# An antibody Fv against a Devosia DUF6894 protein

The binder covers a helix and the neighbouring strands of a DUF6894 domain-containing protein from Devosia. Aliphatic and aromatic side chains lie where helix meets sheet, while the helix also presents several acids and an arginine.

Target sequence: MPTYYFNVRQVNGTTTNETYAAEFADDEAARQEAGVAIAEMGRDTASLVGAMEFEVVVTTMNGHEIARRWARFVADDYR

Starting Fv: VH: EVQLVESGGGLVQPKGSLKLSCAASGFVFPLYYMNWVRQAPGKGLEWVARIRSKPANYVTYYADSVKDRFTISRDDSQSMLYLQMNNLKTEDTAMYYCVRGSSKYWGQGTSVTVSS VL: DIQMTQSPASLSASVGETVTITCRASGNIYGDLAWFQQKQGKSPQLLVYNADNLLDGVPSRFSGSGSGTQYSLKINSLQPEDFGSYYCQHDSDSAITFGGGTKLEIK

Modelled complex:
Amino acid sequence: MPTYYFNVRQVNGTTTNETYAAEFADDEAARQEAGVAIAEMGRDTASLVGAMEFEVVVTTMNGHEIARRWARFVADDYR
Amino acid sequence: EVQLVESGGGLVQPKGSLKLSCAASGFVFPLYYMNWVRQAPGKGLEWVARIRSKPANYVTYYADSVKDRFTISRDDSQSMLYLQMNNLKTEDTAMYYCVRGSSKYWGQGTSVTVSS
Amino acid sequence: DIQMTQSPASLSASVGETVTITCRASGNIYGDLAWFQQKQGKSPQLLVYNADNLLDGVPSRFSGSGSGTQYSLKINSLQPEDFGSYYCQHDSDSAITFGGGTKLEIK
């Protein structure tokens, strides 16, 4: 199964970058994972006060970008 | 395809220890929070523990019934989730499931029996 | 912590009947509720998420509804494969809470 690289940029006051390798059957499976993962990261961090931004870029082993997902999550408390 | 495969269950005496493992594949494991859920024979589902993802700094949470006895951990480089169970009691007898985040993917479970 | 009260604990019904299972949350969960089916000897399987969204591949005779603290799963025209146990679930930022379950048996 081909390896794909998921570069995750996270912004919450500071910017961090991490790259994760994982295997998927094809490009479409890897693209779908980027969408699922960014939603789950938002859910996992939703209890944090303030704004959180995530960007996930998926590249093949040859360096070709096949997907890019961006999301911003905001938690505000009222009353 | 998402797969979660639990192992490490067995028969253990009260006050004993056991470590459960869950091998994960088919997703970018470090980005997901993970849970253990258990089910005693003939009973309902009971949440046991959670460990948050790397972006959320691996924060852990435990059910009151297991707090200070169980430790959830993960090895992201191997895509493994663990549950260290210490000072086991007969009420800990259950099927233990590995559960991924909010996506509701469940493993097949591993059986733990605590009996003298 | 949110507690989930599920009723009834057991239910007998015939093929072709319509049944409803309910969950009440101890506080507002804003529709963050899922329904699971568990057949004997198997892991739970997701049916409904976010109170009323049916997972792809789940038969349309299943439906979820509710808001605030009151939620229901309705099964129209029961089929033989629908018998088993059902659980509601709320997933908060720190914990998962399950209802006590409903065992649905053939009459």

Numbering is sequential along each chain, rather than by an antibody scheme. All structures and outcomes here are predictions, not experimental measurements. Each variant is built on and compared with the best design so far, the parent. Binder residues are marked heavy or light, and the rest belong to the target.

## The helix face

The first variant is heavy Y33S + light D32N. Heavy Tyr33 hydrogen-bonds to Arg43 and packs against it and Asp44, while light Asp32 forms a salt bridge with Arg43. With these edits in place, the binder is predicted to outbind the start, and it becomes the parent. Heavy Ser33 only grazes Asp44, light Asn32 has no steady partner, and heavy Arg52 loses its salt bridge to Asp44. These contacts do not explain the gain.

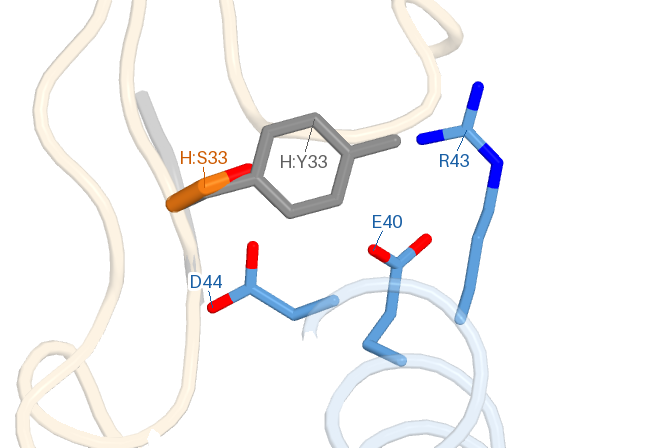
Heavy Y33S beside Glu40, Arg43 and Asp44, with the old side chain gray, the new one orange and target residues blue. The close-ups each come from a single predicted structure, whose polar contacts are dashed; the text follows the consensus of the predictions, so the two can differ.

Next comes heavy Y32F + light D93R. Heavy Tyr32 lies along Glu33, Val36, Ala37 and Glu40, hydrogen-bonding to Glu33 and the Ala37 backbone. Light Asp93 brushes Arg43 and Ser47. The variant shows a large loss of predicted affinity. Heavy Phe32 keeps the packing but not the hydrogen bonds, and light Arg93 sits against Ala46 and Arg43. The missing hydroxyl or the adjacent positive charges could be responsible.

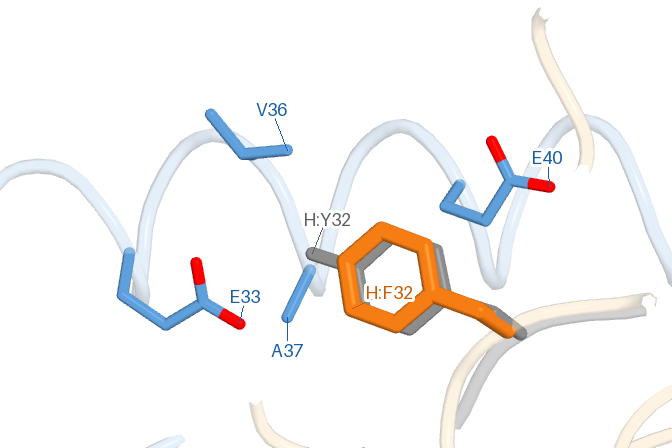
Heavy Y32F with Glu33, Val36, Ala37 and Glu40.

In heavy G26W + S53Y + G101Q, the serine being replaced hydrogen-bonds to Asp44 through both backbone and side chain. Heavy Gly26 grazes Phe24, and heavy Gly101 grazes Glu40 and Arg43. The combination appears strongly detrimental to predicted binding. Heavy Trp26 reaches Met1 and heavy Gln101 bonds to the Glu40 backbone, but heavy Tyr53 merely packs against Met41 and Asp44. Heavy Pro55 also leaves Met41 and Phe54, suggesting that added bulk unseats CDR-H2.

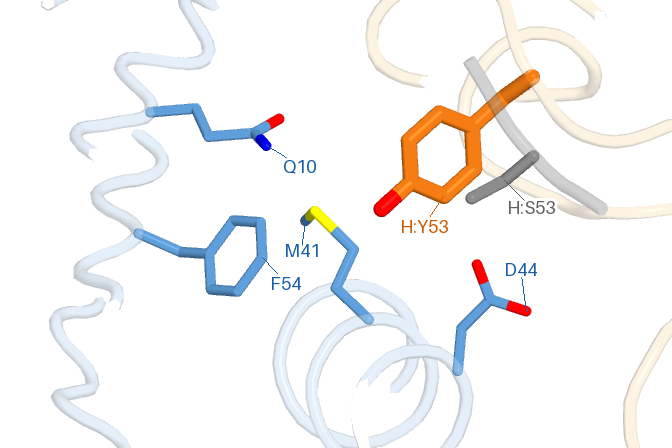
Heavy S53Y with Gln10, Met41, Asp44 and Phe54.

Heavy Y32A + R52S + G101D changes the tyrosine along the helix, the arginine that packs on Asp44 and bonds to its backbone, and the glycine near Glu40 and Arg43. Swap these in and the binder ends up much weaker in the prediction. Heavy Asp101 gains a salt bridge to Arg43, but heavy Ala32 and Ser52 hardly reach the target, and heavy Ser53 lets go of Asp44. One new ion pair probably cannot repay so much lost helix contact.

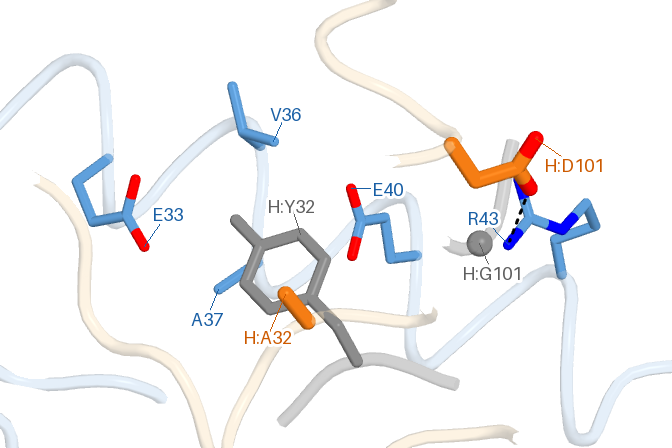
Heavy Y32A + G101D with Glu33, Val36, Ala37, Glu40 and Arg43.

## The strands and the Phe24 loop

Heavy F27Y + P30L + P55L alters a phenylalanine that skims Phe24 and Glu33, along with two prolines. Heavy Pro30 rests on Tyr20, while heavy Pro55 packs on Met41 and Phe54 and makes a backbone hydrogen bond to Gln10. With these edits, the binder is predicted to fall far below the parent. The model cannot place it reliably, so there are no new contacts to interpret. Altered loop shapes are one possible cause.

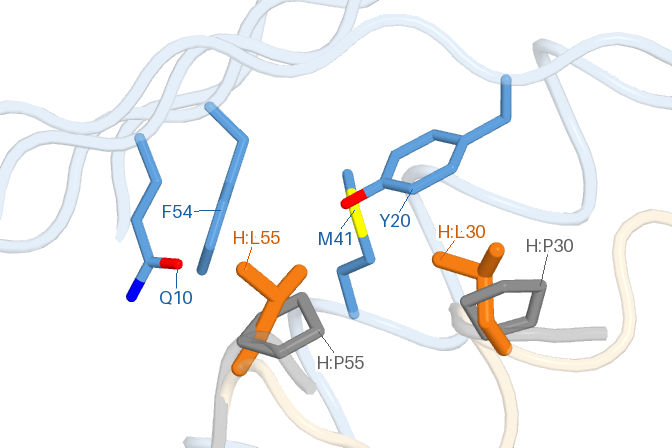
Heavy P55L + P30L with Gln10, Tyr20, Met41 and Phe54.

Heavy G26V changes only the glycine at the edge of Phe24. Predicted affinity is about level, and the parent stays. The valine packs on Phe24, and light Asp93 gains a hydrogen bond to Ser47, but these peripheral contacts seem to add little.

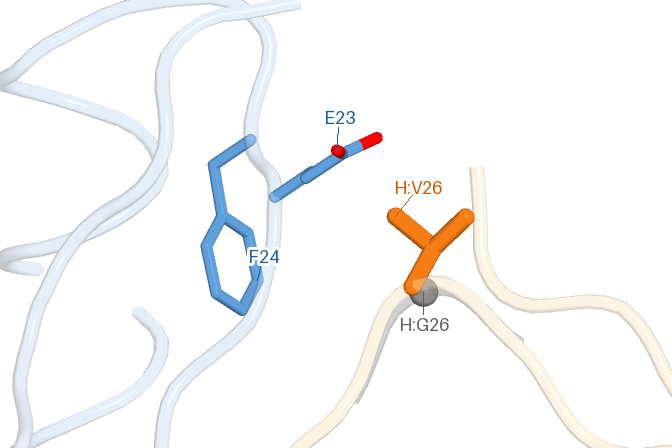
Heavy G26V beside Glu23 and Phe24.

Heavy P55Y replaces the proline that touches Gln10, Met41 and Phe54. The edit appears beneficial to predicted binding and is carried forward. Tyrosine keeps those contacts, adds packing on Val8 and Gln10, and hydrogen-bonds to Tyr20. The ring likely fills the space between helix and sheet more completely, with a polar partner available for its hydroxyl.

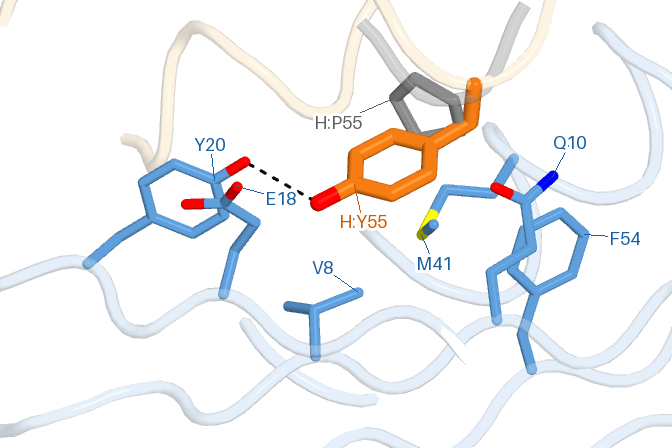
Heavy P55Y among Val8, Gln10, Glu18, Tyr20, Met41 and Phe54.

## Arg43, Asp44 and their surroundings

Heavy S33Y + heavy R52K + light I96Y restores the original tyrosine at heavy 33, where serine only grazes Asp44. Heavy Arg52 contacts Asp44 and Ser47, and light Ile96 has no steady target contact. Swap these in and the binder ends up a stronger predicted binder, and the new parent. Heavy Tyr33 regains its hydrogen bond to Arg43 and its packing on Arg43 and Asp44. Heavy Lys52 keeps just the bond to the Asp44 backbone, and light Tyr96 makes no lasting contact. The restored ring may help, but the earlier serine variant also improved, and no edit is isolated here.

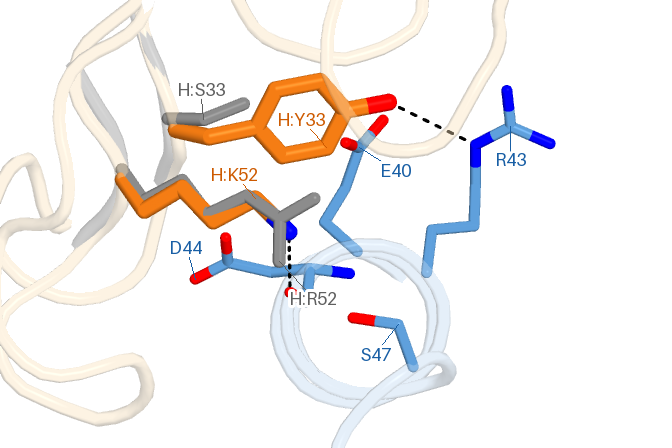
Heavy R52K + S33Y with Glu40, Arg43, Asp44 and Ser47.

Heavy V28R + Y32L + Y33R replaces both helix-facing tyrosines and a valine that nestles against Phe6, Tyr20, Phe24 and Glu33, bonding to Glu33 through its backbone. Predicted affinity drops sharply. The pose shifts: heavy Arg28 pairs with Glu18, heavy Leu32 lies on Glu40 and Met41, and heavy Arg33 comes close to Arg43. Heavy Leu31 leaves Tyr20 and Ala37. Lost hydrophobic fit and charge repulsion probably outweigh the new salt bridges.

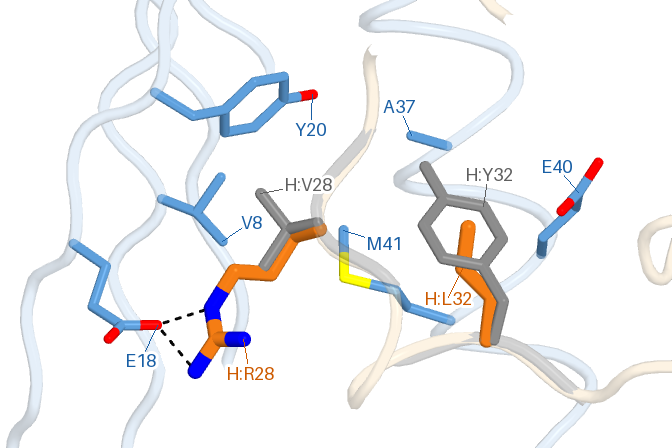
Heavy V28R + Y32L with Val8, Glu18, Tyr20, Ala37, Glu40 and Met41, the old binder laid onto the new pose.

Heavy A56D changes an alanine that packs against Asp44. The edit appears detrimental to predicted binding. It places one carboxylate beside another, so repulsion is the likely cause, and heavy Ser102 also stops packing on Arg43.

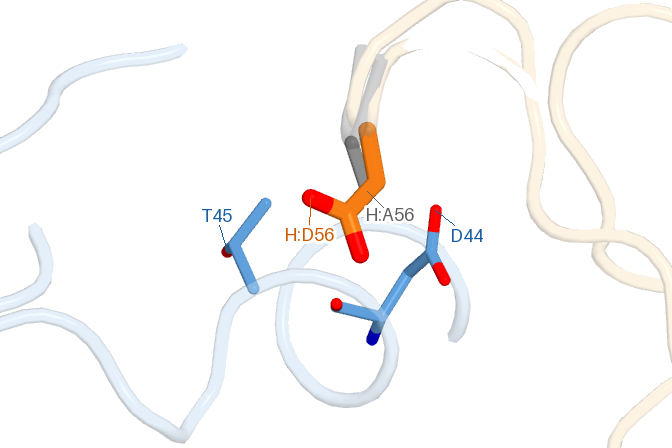
Heavy A56D beside Asp44 and Thr45.

## Across helix and sheet

Heavy P30S + L31W changes the proline on Tyr20 and a leucine seated among Val8, Tyr20, Ala37 and Met41. Swap these in and the binder is expected to end up much weaker. The tryptophan reaches further, to Phe6 and Glu33, but heavy Val28 loses Phe6, Phe24 and its bond to Glu33. Heavy Ser30 scarcely meets Tyr20. The indole may crowd out its neighbour, although losing the proline could matter too.

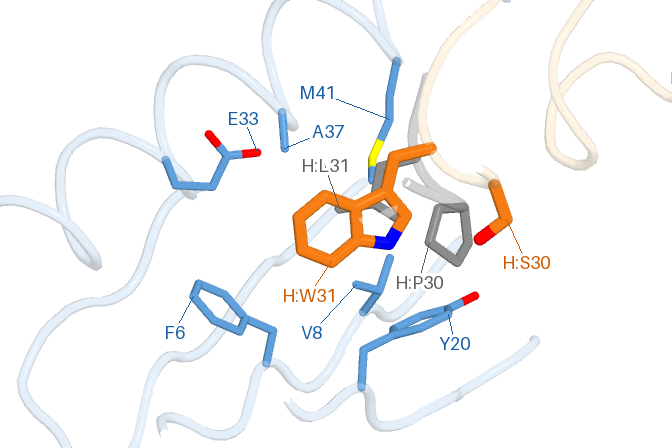
Heavy L31W + P30S with Phe6, Val8, Tyr20, Glu33, Ala37 and Met41.

Heavy Y33I changes only the tyrosine lying on Arg43 and Asp44. With it in place, the binder is predicted to underperform the parent. Isoleucine retains Asp44 but loses Arg43, and the hydrogen bonds from heavy Ser102 to Glu40 and heavy Tyr55 to Gln10 are disturbed. A branched, nonpolar side chain seems a poorer fit than tyrosine for this charged patch.

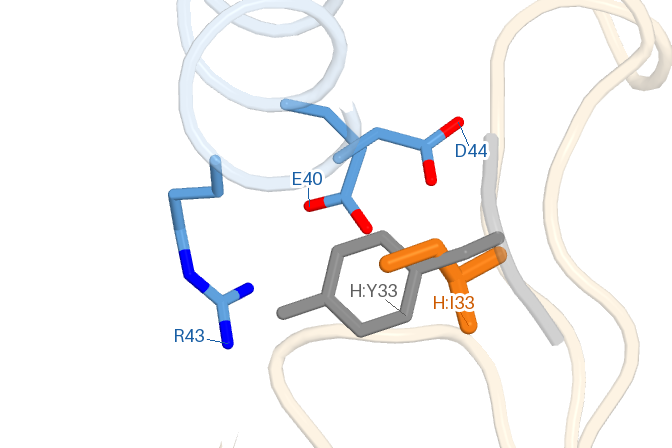
Heavy Y33I with Glu40, Arg43 and Asp44.

Heavy V28I + Y32T + Y55R alters the valine by Phe6 and Phe24, the tyrosine along the helix, and the tyrosine between Val8 and Met41. The variant loses predicted affinity. Heavy Ile28 keeps Phe6 and Tyr20 but not Phe24, and heavy Thr32 holds only Glu40. Heavy Arg55 bonds to Gln10 and pairs with Glu18, while heavy Lys54 loses its own bridge to that acid. The new polar contacts apparently fail to replace the two rings' packing.

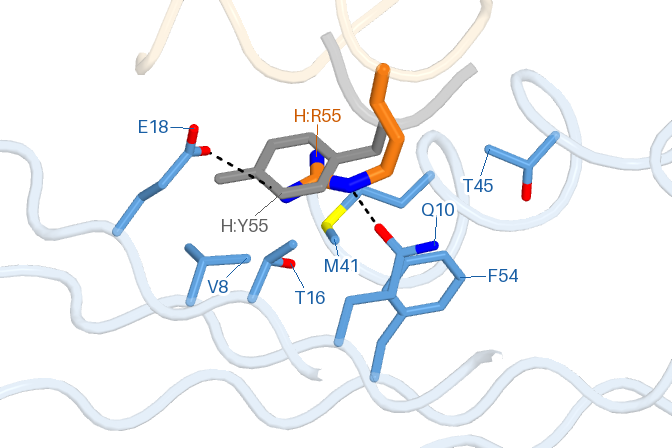
Heavy Y55R with Val8, Gln10, Glu18, Met41, Thr45 and Phe54.

Heavy L31Y + Y33R + R100L changes the leucine between helix and sheet, the tyrosine on Arg43, and an arginine that brushes Val36. The set appears very detrimental to predicted binding. Heavy Tyr31 adds a bond to the Phe6 backbone, and heavy Leu100 has no steady contact. Heavy Arg33 pairs with Asp44 but again sits near Arg43, and heavy Ser102 loses Glu40 and Arg43. Repulsion and the detachment of CDR-H3 are plausible causes.

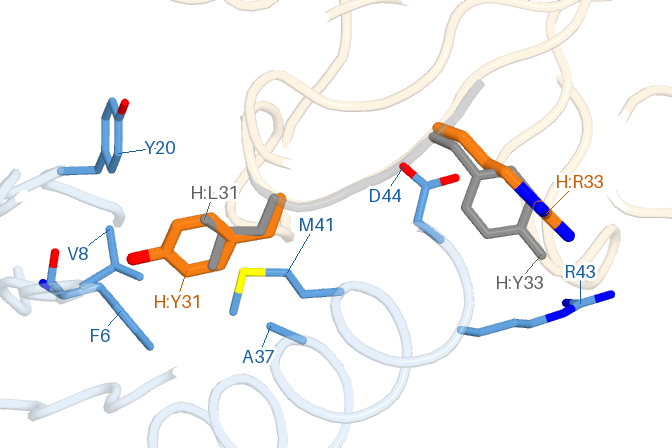
Heavy L31Y + Y33R with Phe6, Val8, Tyr20, Ala37, Met41, Arg43 and Asp44.

Heavy Y55Q + heavy A56Y + light D93H replaces the ring on Val8 and Met41, the alanine on Asp44, and an aspartate hydrogen-bonded to Ser47. Swap these in and predicted binding ends up far weaker. Heavy Gln55 keeps the bonds to Gln10 and Tyr20 but leaves Val8 and Met41. Heavy Tyr56 spreads over Asp44, Thr45, Met52 and Phe54, and light His93 trades Ser47 for Ala46. A ring at heavy 56 may be no substitute for one at 55, though the light-chain edit could share the blame.

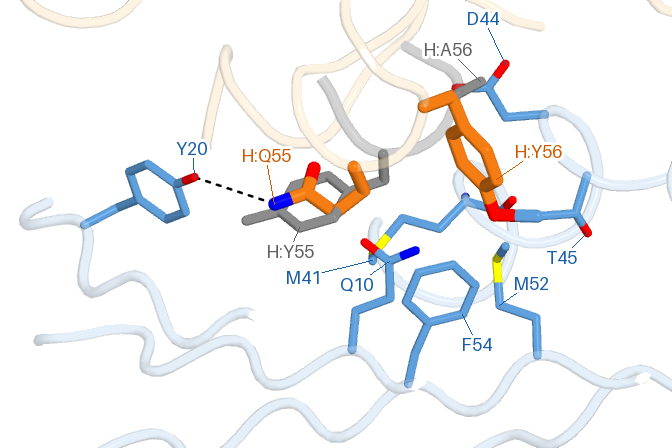
Heavy Y55Q + A56Y with Gln10, Tyr20, Met41, Asp44, Thr45, Met52 and Phe54.

## What this surface asks of a binder

The best design carries heavy R52K + P55Y and light D32N + I96Y. Its predicted binding is far better than the start's, and its interface is modelled with confidence.

Final Fv: VH: EVQLVESGGGLVQPKGSLKLSCAASGFVFPLYYMNWVRQAPGKGLEWVARIKSKYANYVTYYADSVKDRFTISRDDSQSMLYLQMNNLKTEDTAMYYCVRGSSKYWGQGTSVTVSS VL: DIQMTQSPASLSASVGETVTITCRASGNIYGNLAWFQQKQGKSPQLLVYNADNLLDGVPSRFSGSGSGTQYSLKINSLQPEDFGSYYCQHDSDSAYTFGGGTKLEIK

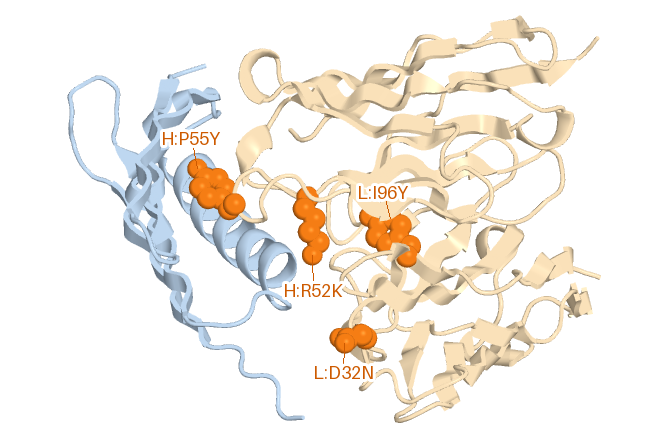
The final complex, with the target pale blue, the binder pale orange and side chains that differ from the start as orange spheres.

The predictions favor hydrophobic packing where helix meets sheet. Tyrosine at heavy 55, against Val8, Met41 and Phe54, is the one gain traced to a single edit. Compact heavy Val28, Pro30 and Leu31 cover the surface around Tyr20, and heavy Tyr32 supplies both a ring and hydrogen bonds along the helix. All variants replacing these four fare worse, though always with several edits at once.

At the charged end of the helix, the predictions favor tyrosine over isoleucine at heavy 33, and small, neutral residues near Glu40 and Asp44: heavy Ser53, Ala56 and Ser102. Heavy Lys54 meets Glu18, heavy Lys52 the Asp44 backbone, light Asp91 Arg43, and light Asp93 Ser47. They argue against an acid beside Asp44 and, less directly, against arginine beside Arg43 or added bulk at heavy 31 and 53. An extra salt bridge does not appear to compensate for giving up the central packing.